Substitutions in a nanobody directed against a DUF3194 domain-containing protein

Target, a DUF3194 domain-containing protein from Bacillales: MKMGEKLKLEEKLMRFAVPALYNKMVETFSAVNLHPHDVQGTVVKDESGFTVTLRFAADFSTSVSAHISFEQADHPDDEVTRFLDDAARKCKSQLISDYYKMIKL

Starting nanobody (VHH): QVQLQESGGGLVEAGGSLRLSCLGSGLTDGIVEIGWFRQAPGKEREFVASISWSSGSTNYADSVKGRFTISRDNAKNTVYLQMSSLKPEDTAVYYCAGGSYFGDDVWGQGTQVTVSS

The site on the target comprised loop residues near the N-terminus (including K6, L7, E10, K12 and L13), helical residues (including R15, F16, P36 and H37) and the strand residues Q40, T42 and K45. Numbering is sequential along each chain and follows no antibody scheme. All structures and binding outcomes described here were computed, and none was measured.

In the starting model, nanobody E33 lay against target K12, L13 and F16, while framework F37 and F47 also met F16. CDR2 serines hydrogen-bonded to target E10 and K12, and in CDR3, D104 bonded to target H37 and D105 formed a salt bridge with target R15. Each candidate was made from, and compared with, the best design so far, called the incumbent. All substitutions were in the nanobody.

The first candidate, G99M/G103D in CDR3, was a poorer predicted binder than the starting design. G99 had lightly touched target L13, R15 and F16, and G103 had grazed R15 and H37. The candidate could not be placed reliably on the target. Either side chain may have crowded the loop or restricted its backbone, and their effects could not be separated.

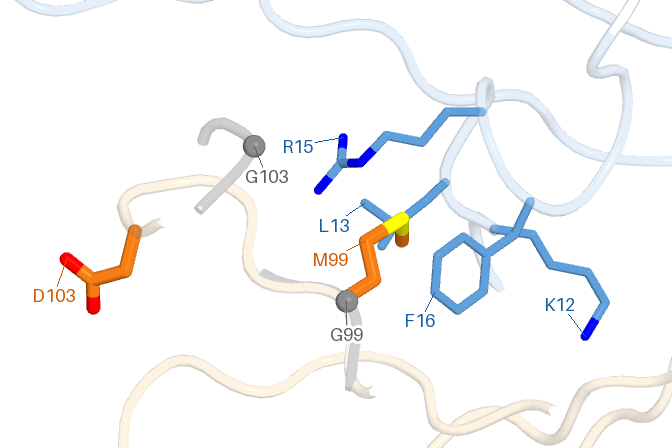
G99M/G103D laid onto the earlier pose near target K12, L13, R15 and F16, with old side chains in gray, new ones in orange and target residues in blue. Dashes in these pictures mark polar contacts in a single prediction; the text counts only contacts that most of the models share.

G98V, also in CDR3, scored below the incumbent. The glycine had just reached target F16, and with valine no dependable complex emerged. A branched hydrophobic group might seem suited to a nearby aromatic ring, but this position probably lacked room for it.

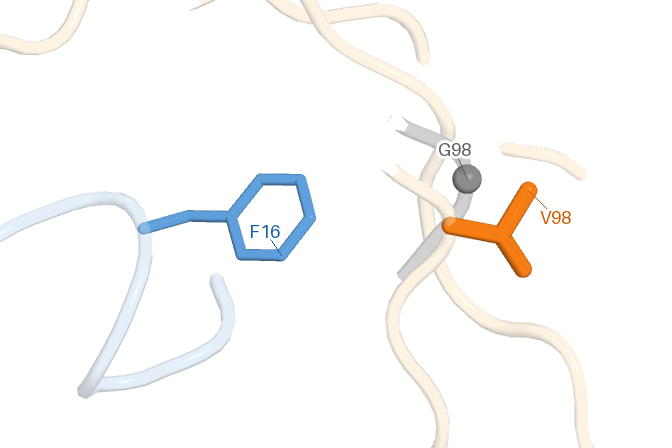
G98V beside target F16.

In CDR1, V32S was predicted to be harmful. Valine had rested against target L13, whereas the serine version had no well-defined binding mode. A small hydroxyl group is a poor partner for leucine, so the loss of a nonpolar contact was a plausible cause.

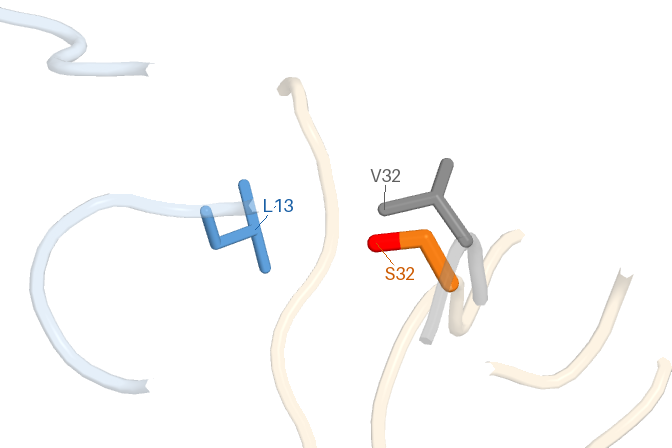
V32S beside target L13.

The CDR2 substitution T58Y ranked worse. Threonine had made only marginal contact with target K12, and the placement of the tyrosine variant was uncertain. So slight an original contact did not explain the result.

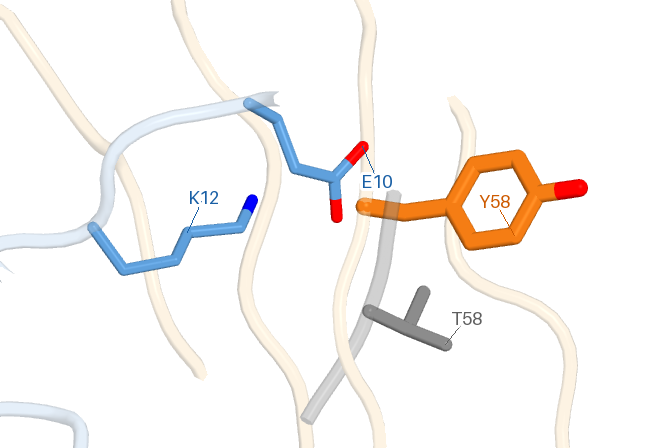
T58Y with target E10 and K12.

Y101F/F102Y, which exchanged neighboring aromatic residues in CDR3, was expected to be a stronger binder and became the incumbent. Y101 had lain on target Q40 and T42; F101 kept Q40 and reached E5, K6, L7 and L13. F102 had contacted target F60, whereas Y102 lay against H37 and hydrogen-bonded to it through its own backbone. Nanobody E33 and S55 also gained packing with target L7 and L9, respectively. A ring without a hydroxyl may have settled more readily among the leucines, although this candidate alone could not apportion the gain.

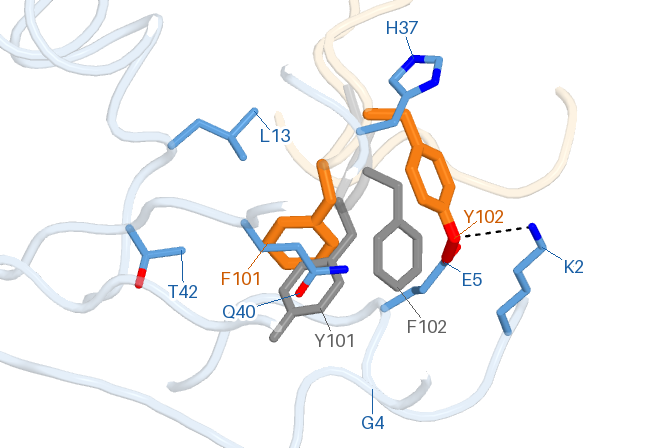
Y101F/F102Y among target K2, G4, E5, L13, H37, Q40 and T42.

V32I scored far below the new incumbent. Valine now touched both L7 and L13 of the target, but isoleucine retained only L13, and the nanobody shifted. Its S50 gained contacts with target F16 and its S52 bonded to E10, while the packing of E33 on L7, S55 on L9 and N59 on K12 was lost. Together with V32S, this suggested a need for both nonpolar character and a close match in size.

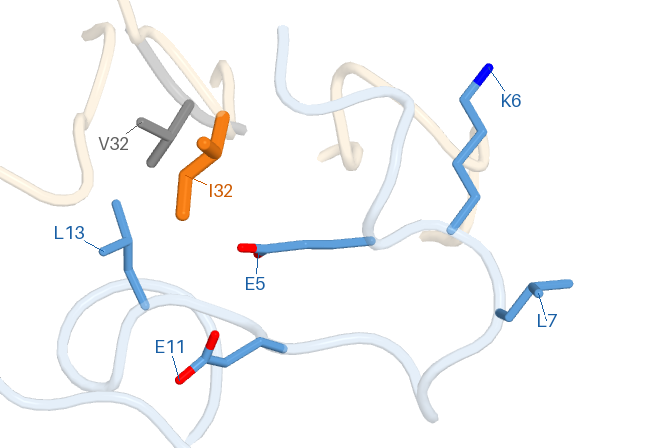
V32I with target E5, K6, L7, E11 and L13.

G98L was a much poorer predicted binder. The light contact between glycine and target F16 gave way to a complex that could not be modelled with confidence. Leucine branches farther from the backbone than valine, so the two results pointed to a general lack of space more than to one unsuitable shape.

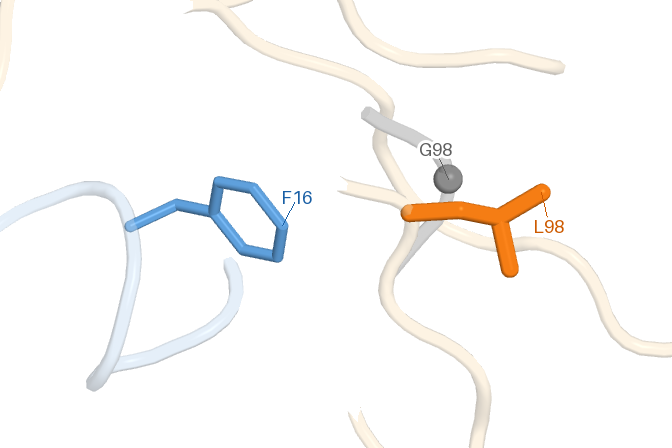
G98L beside target F16.

D29M, in CDR1, ranked far worse. The aspartate had no consistent contact with the target, yet the methionine variant lacked a reliable pose. The interface offered no explanation, though an effect on the shape of CDR1 was possible.

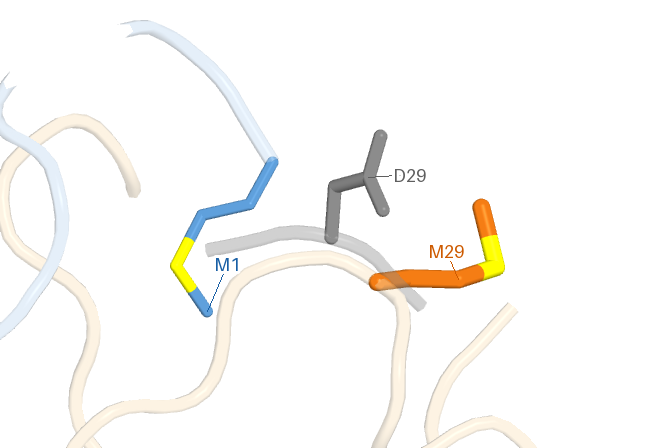
D29M laid onto the earlier pose near target M1.

The pair D29F/S100G was expected to be a weaker binder. F29 reached target M3, a contact that aspartate had not made, and G100 in CDR3 preserved the backbone hydrogen bond from S100 to target R15. That bond therefore did not require the serine side chain. Glycine may have loosened CDR3, or losing D29 may have been costly again, but the contacts did not distinguish these possibilities.

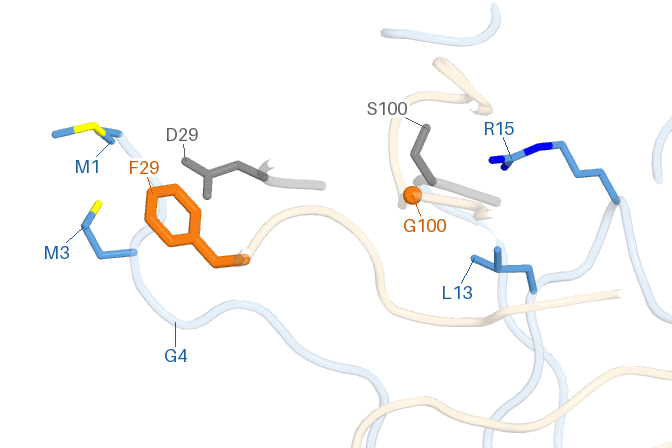
D29F/S100G with target M1, M3, G4, L13 and R15.

S57G in CDR2 scored below the incumbent. Serine had hydrogen-bonded to target K12, and glycine bonded to the same residue through its backbone. The loss of the hydroxyl, or the extra flexibility of glycine, may have made this a less favorable arrangement.

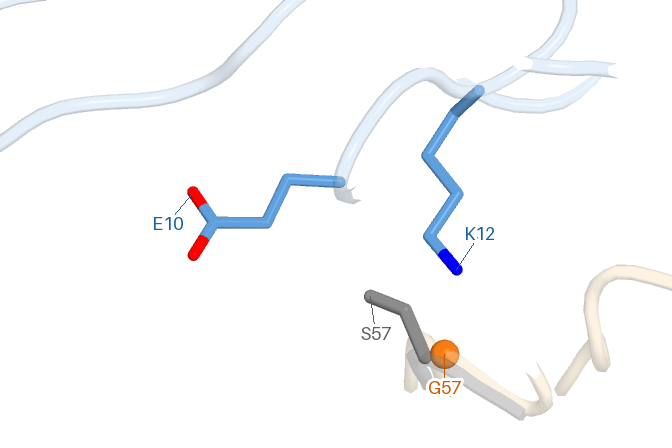
S57G with target E10 and K12.

G99K was predicted to be very harmful. Glycine had sat at the edge of contact with target L13, R15 and F16, and lysine left the nanobody without a settled position. A long side chain probably did not fit there, and its positive charge near R15 may have added to the cost.

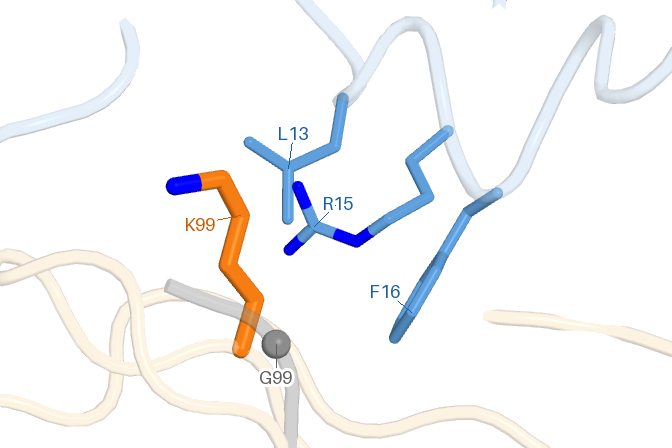
G99K laid onto the earlier pose near target L13, R15 and F16.

At the same position, G99Y ranked far worse than the incumbent. In place of the glancing contacts with target L13, R15 and F16, there was again no trustworthy complex. Since a neutral aromatic residue fared poorly just as lysine had, bulk or the loss of glycine's backbone freedom was a likelier common cause than charge.

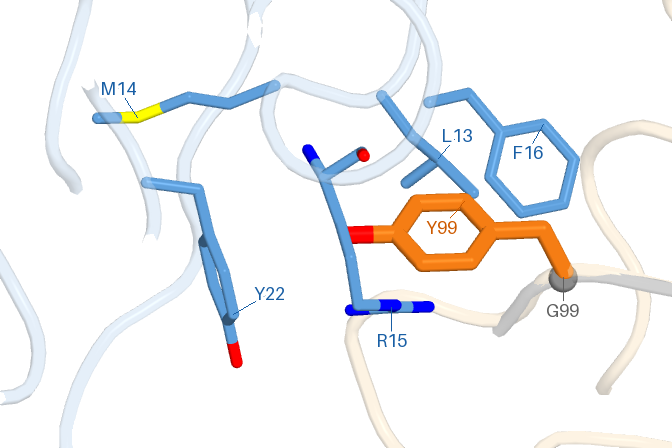
G99Y laid onto the earlier pose near target L13, M14, R15, F16 and Y22.

F101Y restored the original residue at 101 while keeping Y102, and was expected to be a much weaker binder. Phenylalanine had nestled among target E5, K6, L7, L13 and Q40, whereas the tyrosine variant could not be docked convincingly. A single hydroxyl was the only difference, and it may have been hard to accommodate near the leucines. Tyrosine had been tolerated in the starting design, with different contacts, so the preference for F101 was established only alongside Y102.

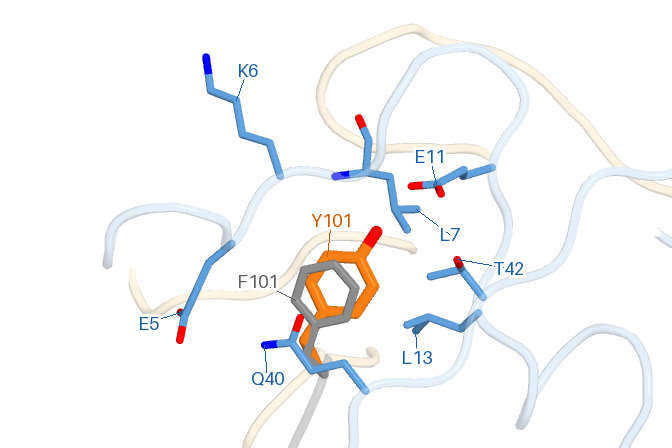
F101Y laid onto the earlier pose near target E5, K6, L7, E11, L13, Q40 and T42.

S54R in CDR2 was a poorer predicted binder. Serine had brushed target L7; arginine only brushed E10 and formed no salt bridge with it. The pose moved, bringing nanobody F47 onto target P19 and S50 onto F16, but separating V32 and E33 from target L7 and S55 from L9. As with V32I, new contacts around F16 apparently did not compensate for those lost along the N-terminal loop.

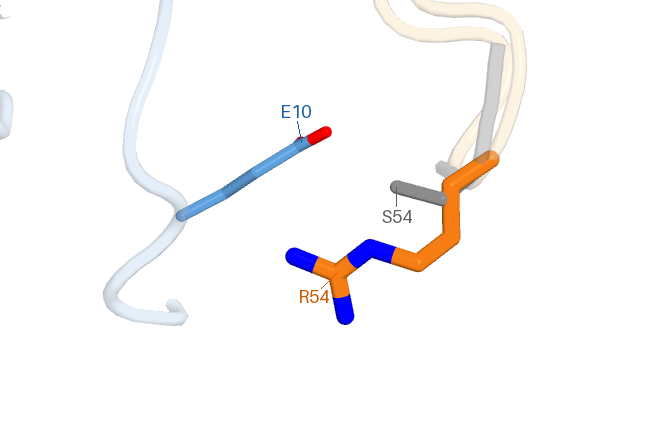
S54R near target E10, with the old binder laid onto the new pose.

G35A, at the end of CDR1, scored above the incumbent and replaced it. Glycine had scarcely reached target F16, whereas the alanine methyl group packed against it, and nanobody D105 gained a contact with F16 as well. The smallest possible addition probably filled a gap beside the ring without displacing the surrounding residues.

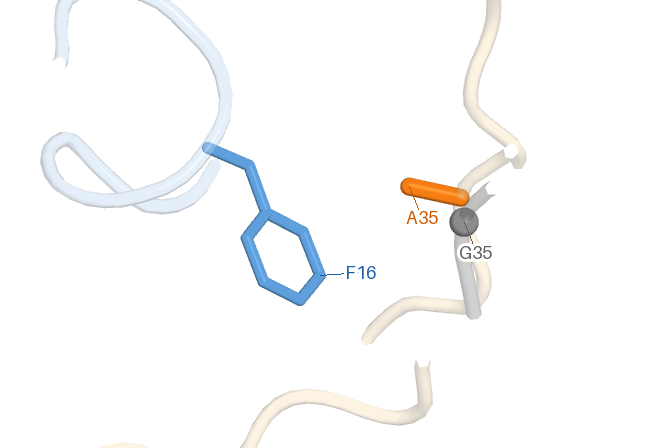
G35A beside target F16.

S54T/A97F, spanning CDR2 and CDR3, ranked far worse. In the incumbent, S54 lay against target K6 and hydrogen-bonded to the backbone of L7, while A97 contacted F16. The candidate gave no credible binding geometry. Phenylalanine may have overfilled the space around F16, or the threonine methyl may have disturbed the loop contact; neither was tested alone.

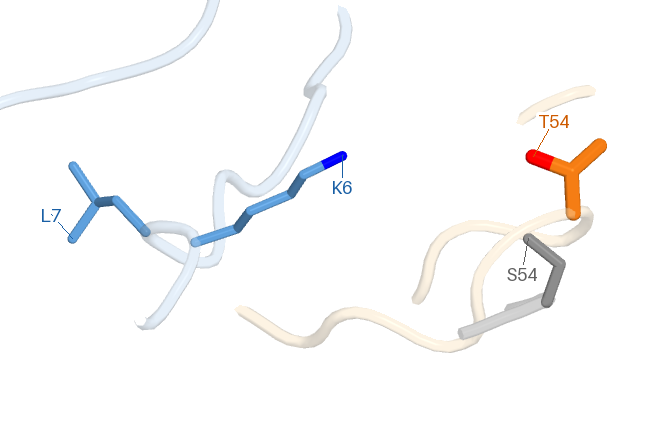
The S54T substitution with target K6 and L7.

G98D/G103R in CDR3 was predicted to be strongly harmful. The glycines had been in faint contact with target F16 and R15, respectively, and the charged variant had no secure placement. Aspartate beside an aromatic ring and arginine beside another arginine were both plausible liabilities. Given the earlier results at 98, the outcome could not be attributed specifically to G103R.

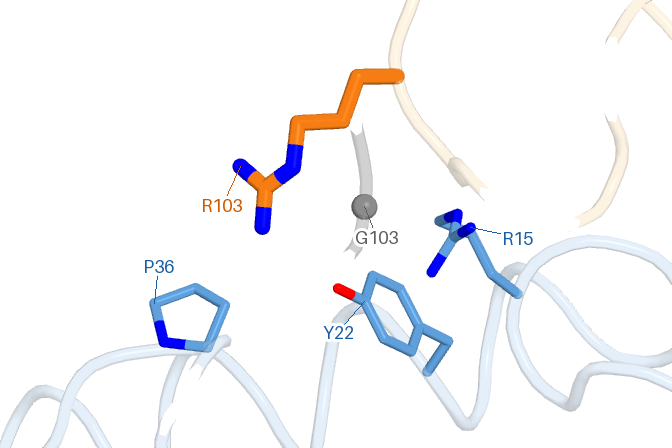
The G103R substitution laid onto the earlier pose near target R15, Y22 and P36.

G103P was expected to be a much stronger binder and became the incumbent. Glycine had only skimmed target R15, but proline packed against P36 and H37. Neighboring Y102 gained a backbone hydrogen bond to target R15 and gave up a contact with K2. Proline probably supplied a compact nonpolar surface while holding CDR3 in a suitable conformation. Position 103 could thus accept a side chain; the earlier aspartate and arginine had each been paired with a change at 98 or 99.

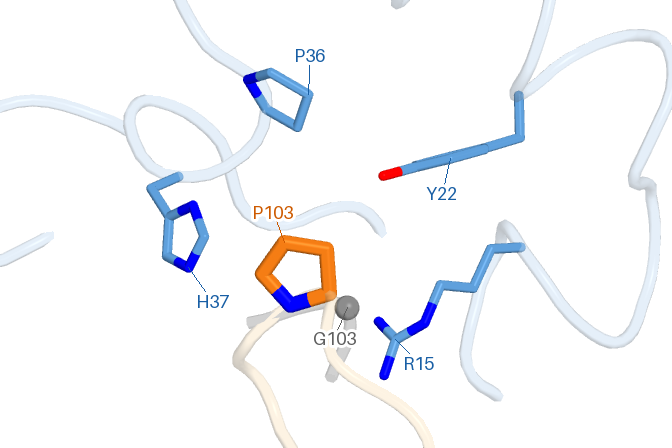
G103P with target R15, Y22, P36 and H37.

N59D in CDR2 scored below the incumbent. Asparagine had lain against target K12, whereas aspartate formed a salt bridge with K45. Nanobody S57 gained a backbone hydrogen bond to target K12, but E33 lost its packing on L7. An exposed salt bridge often contributes little because it competes with water, and this one apparently did not offset the lost packing.

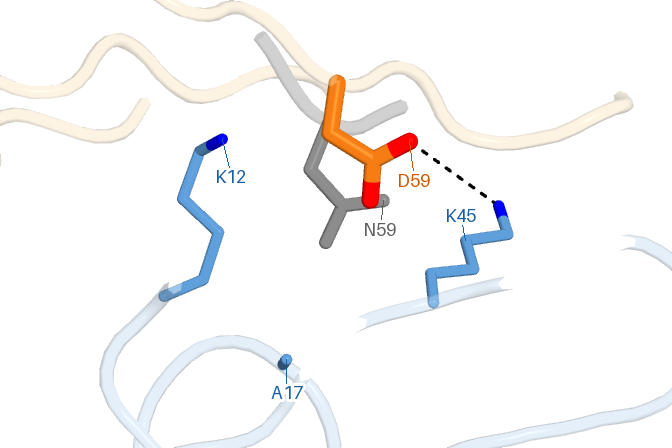
N59D with target K12, A17 and K45.

The best design overall carried G35A/Y101F/F102Y/G103P. It was a far better predicted binder than the starting nanobody, and its interface was modelled with confidence.

Final nanobody: QVQLQESGGGLVEAGGSLRLSCLGSGLTDGIVEIAWFRQAPGKEREFVASISWSSGSTNYADSVKGRFTISRDNAKNTVYLQMSSLKPEDTAVYYCAGGSFYPDDVWGQGTQVTVSS

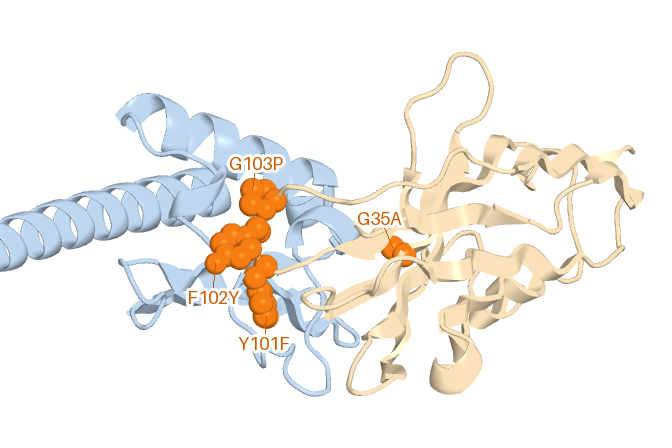
The final complex, with the target in pale blue, the nanobody in pale orange and the side chains that differ from the start as orange spheres.

Overall, the predictions favored a close nonpolar fit around target F16 and the leucines of the N-terminal loop. F16 was met by nanobody E33, F37, F47 and D105, together with the small side chains of A35 and A97. Target L7 and L13 were contacted by V32, E33 and F101, with valine preferred to serine or isoleucine at 32 and phenylalanine preferred at 101 when 102 was tyrosine. Target P36 and H37 favored the compact, rigid P103, with Y102 also lying on H37.

Polar contacts completed the modelled interface. Target R15 paired with nanobody D105 and the backbones of S100 and Y102, target H37 bonded to D104, and target K45 paired with framework D62. Small, neutral polar residues in CDR2 (S54, S55, S57 and N59) followed target K6, L9 and K12. The predictions favored keeping these, along with D29, T58 and the glycines at 98 and 99. They disfavored bulky or charged residues at those glycines, and substitutions that gained contacts elsewhere at the expense of packing on target L7 and L9.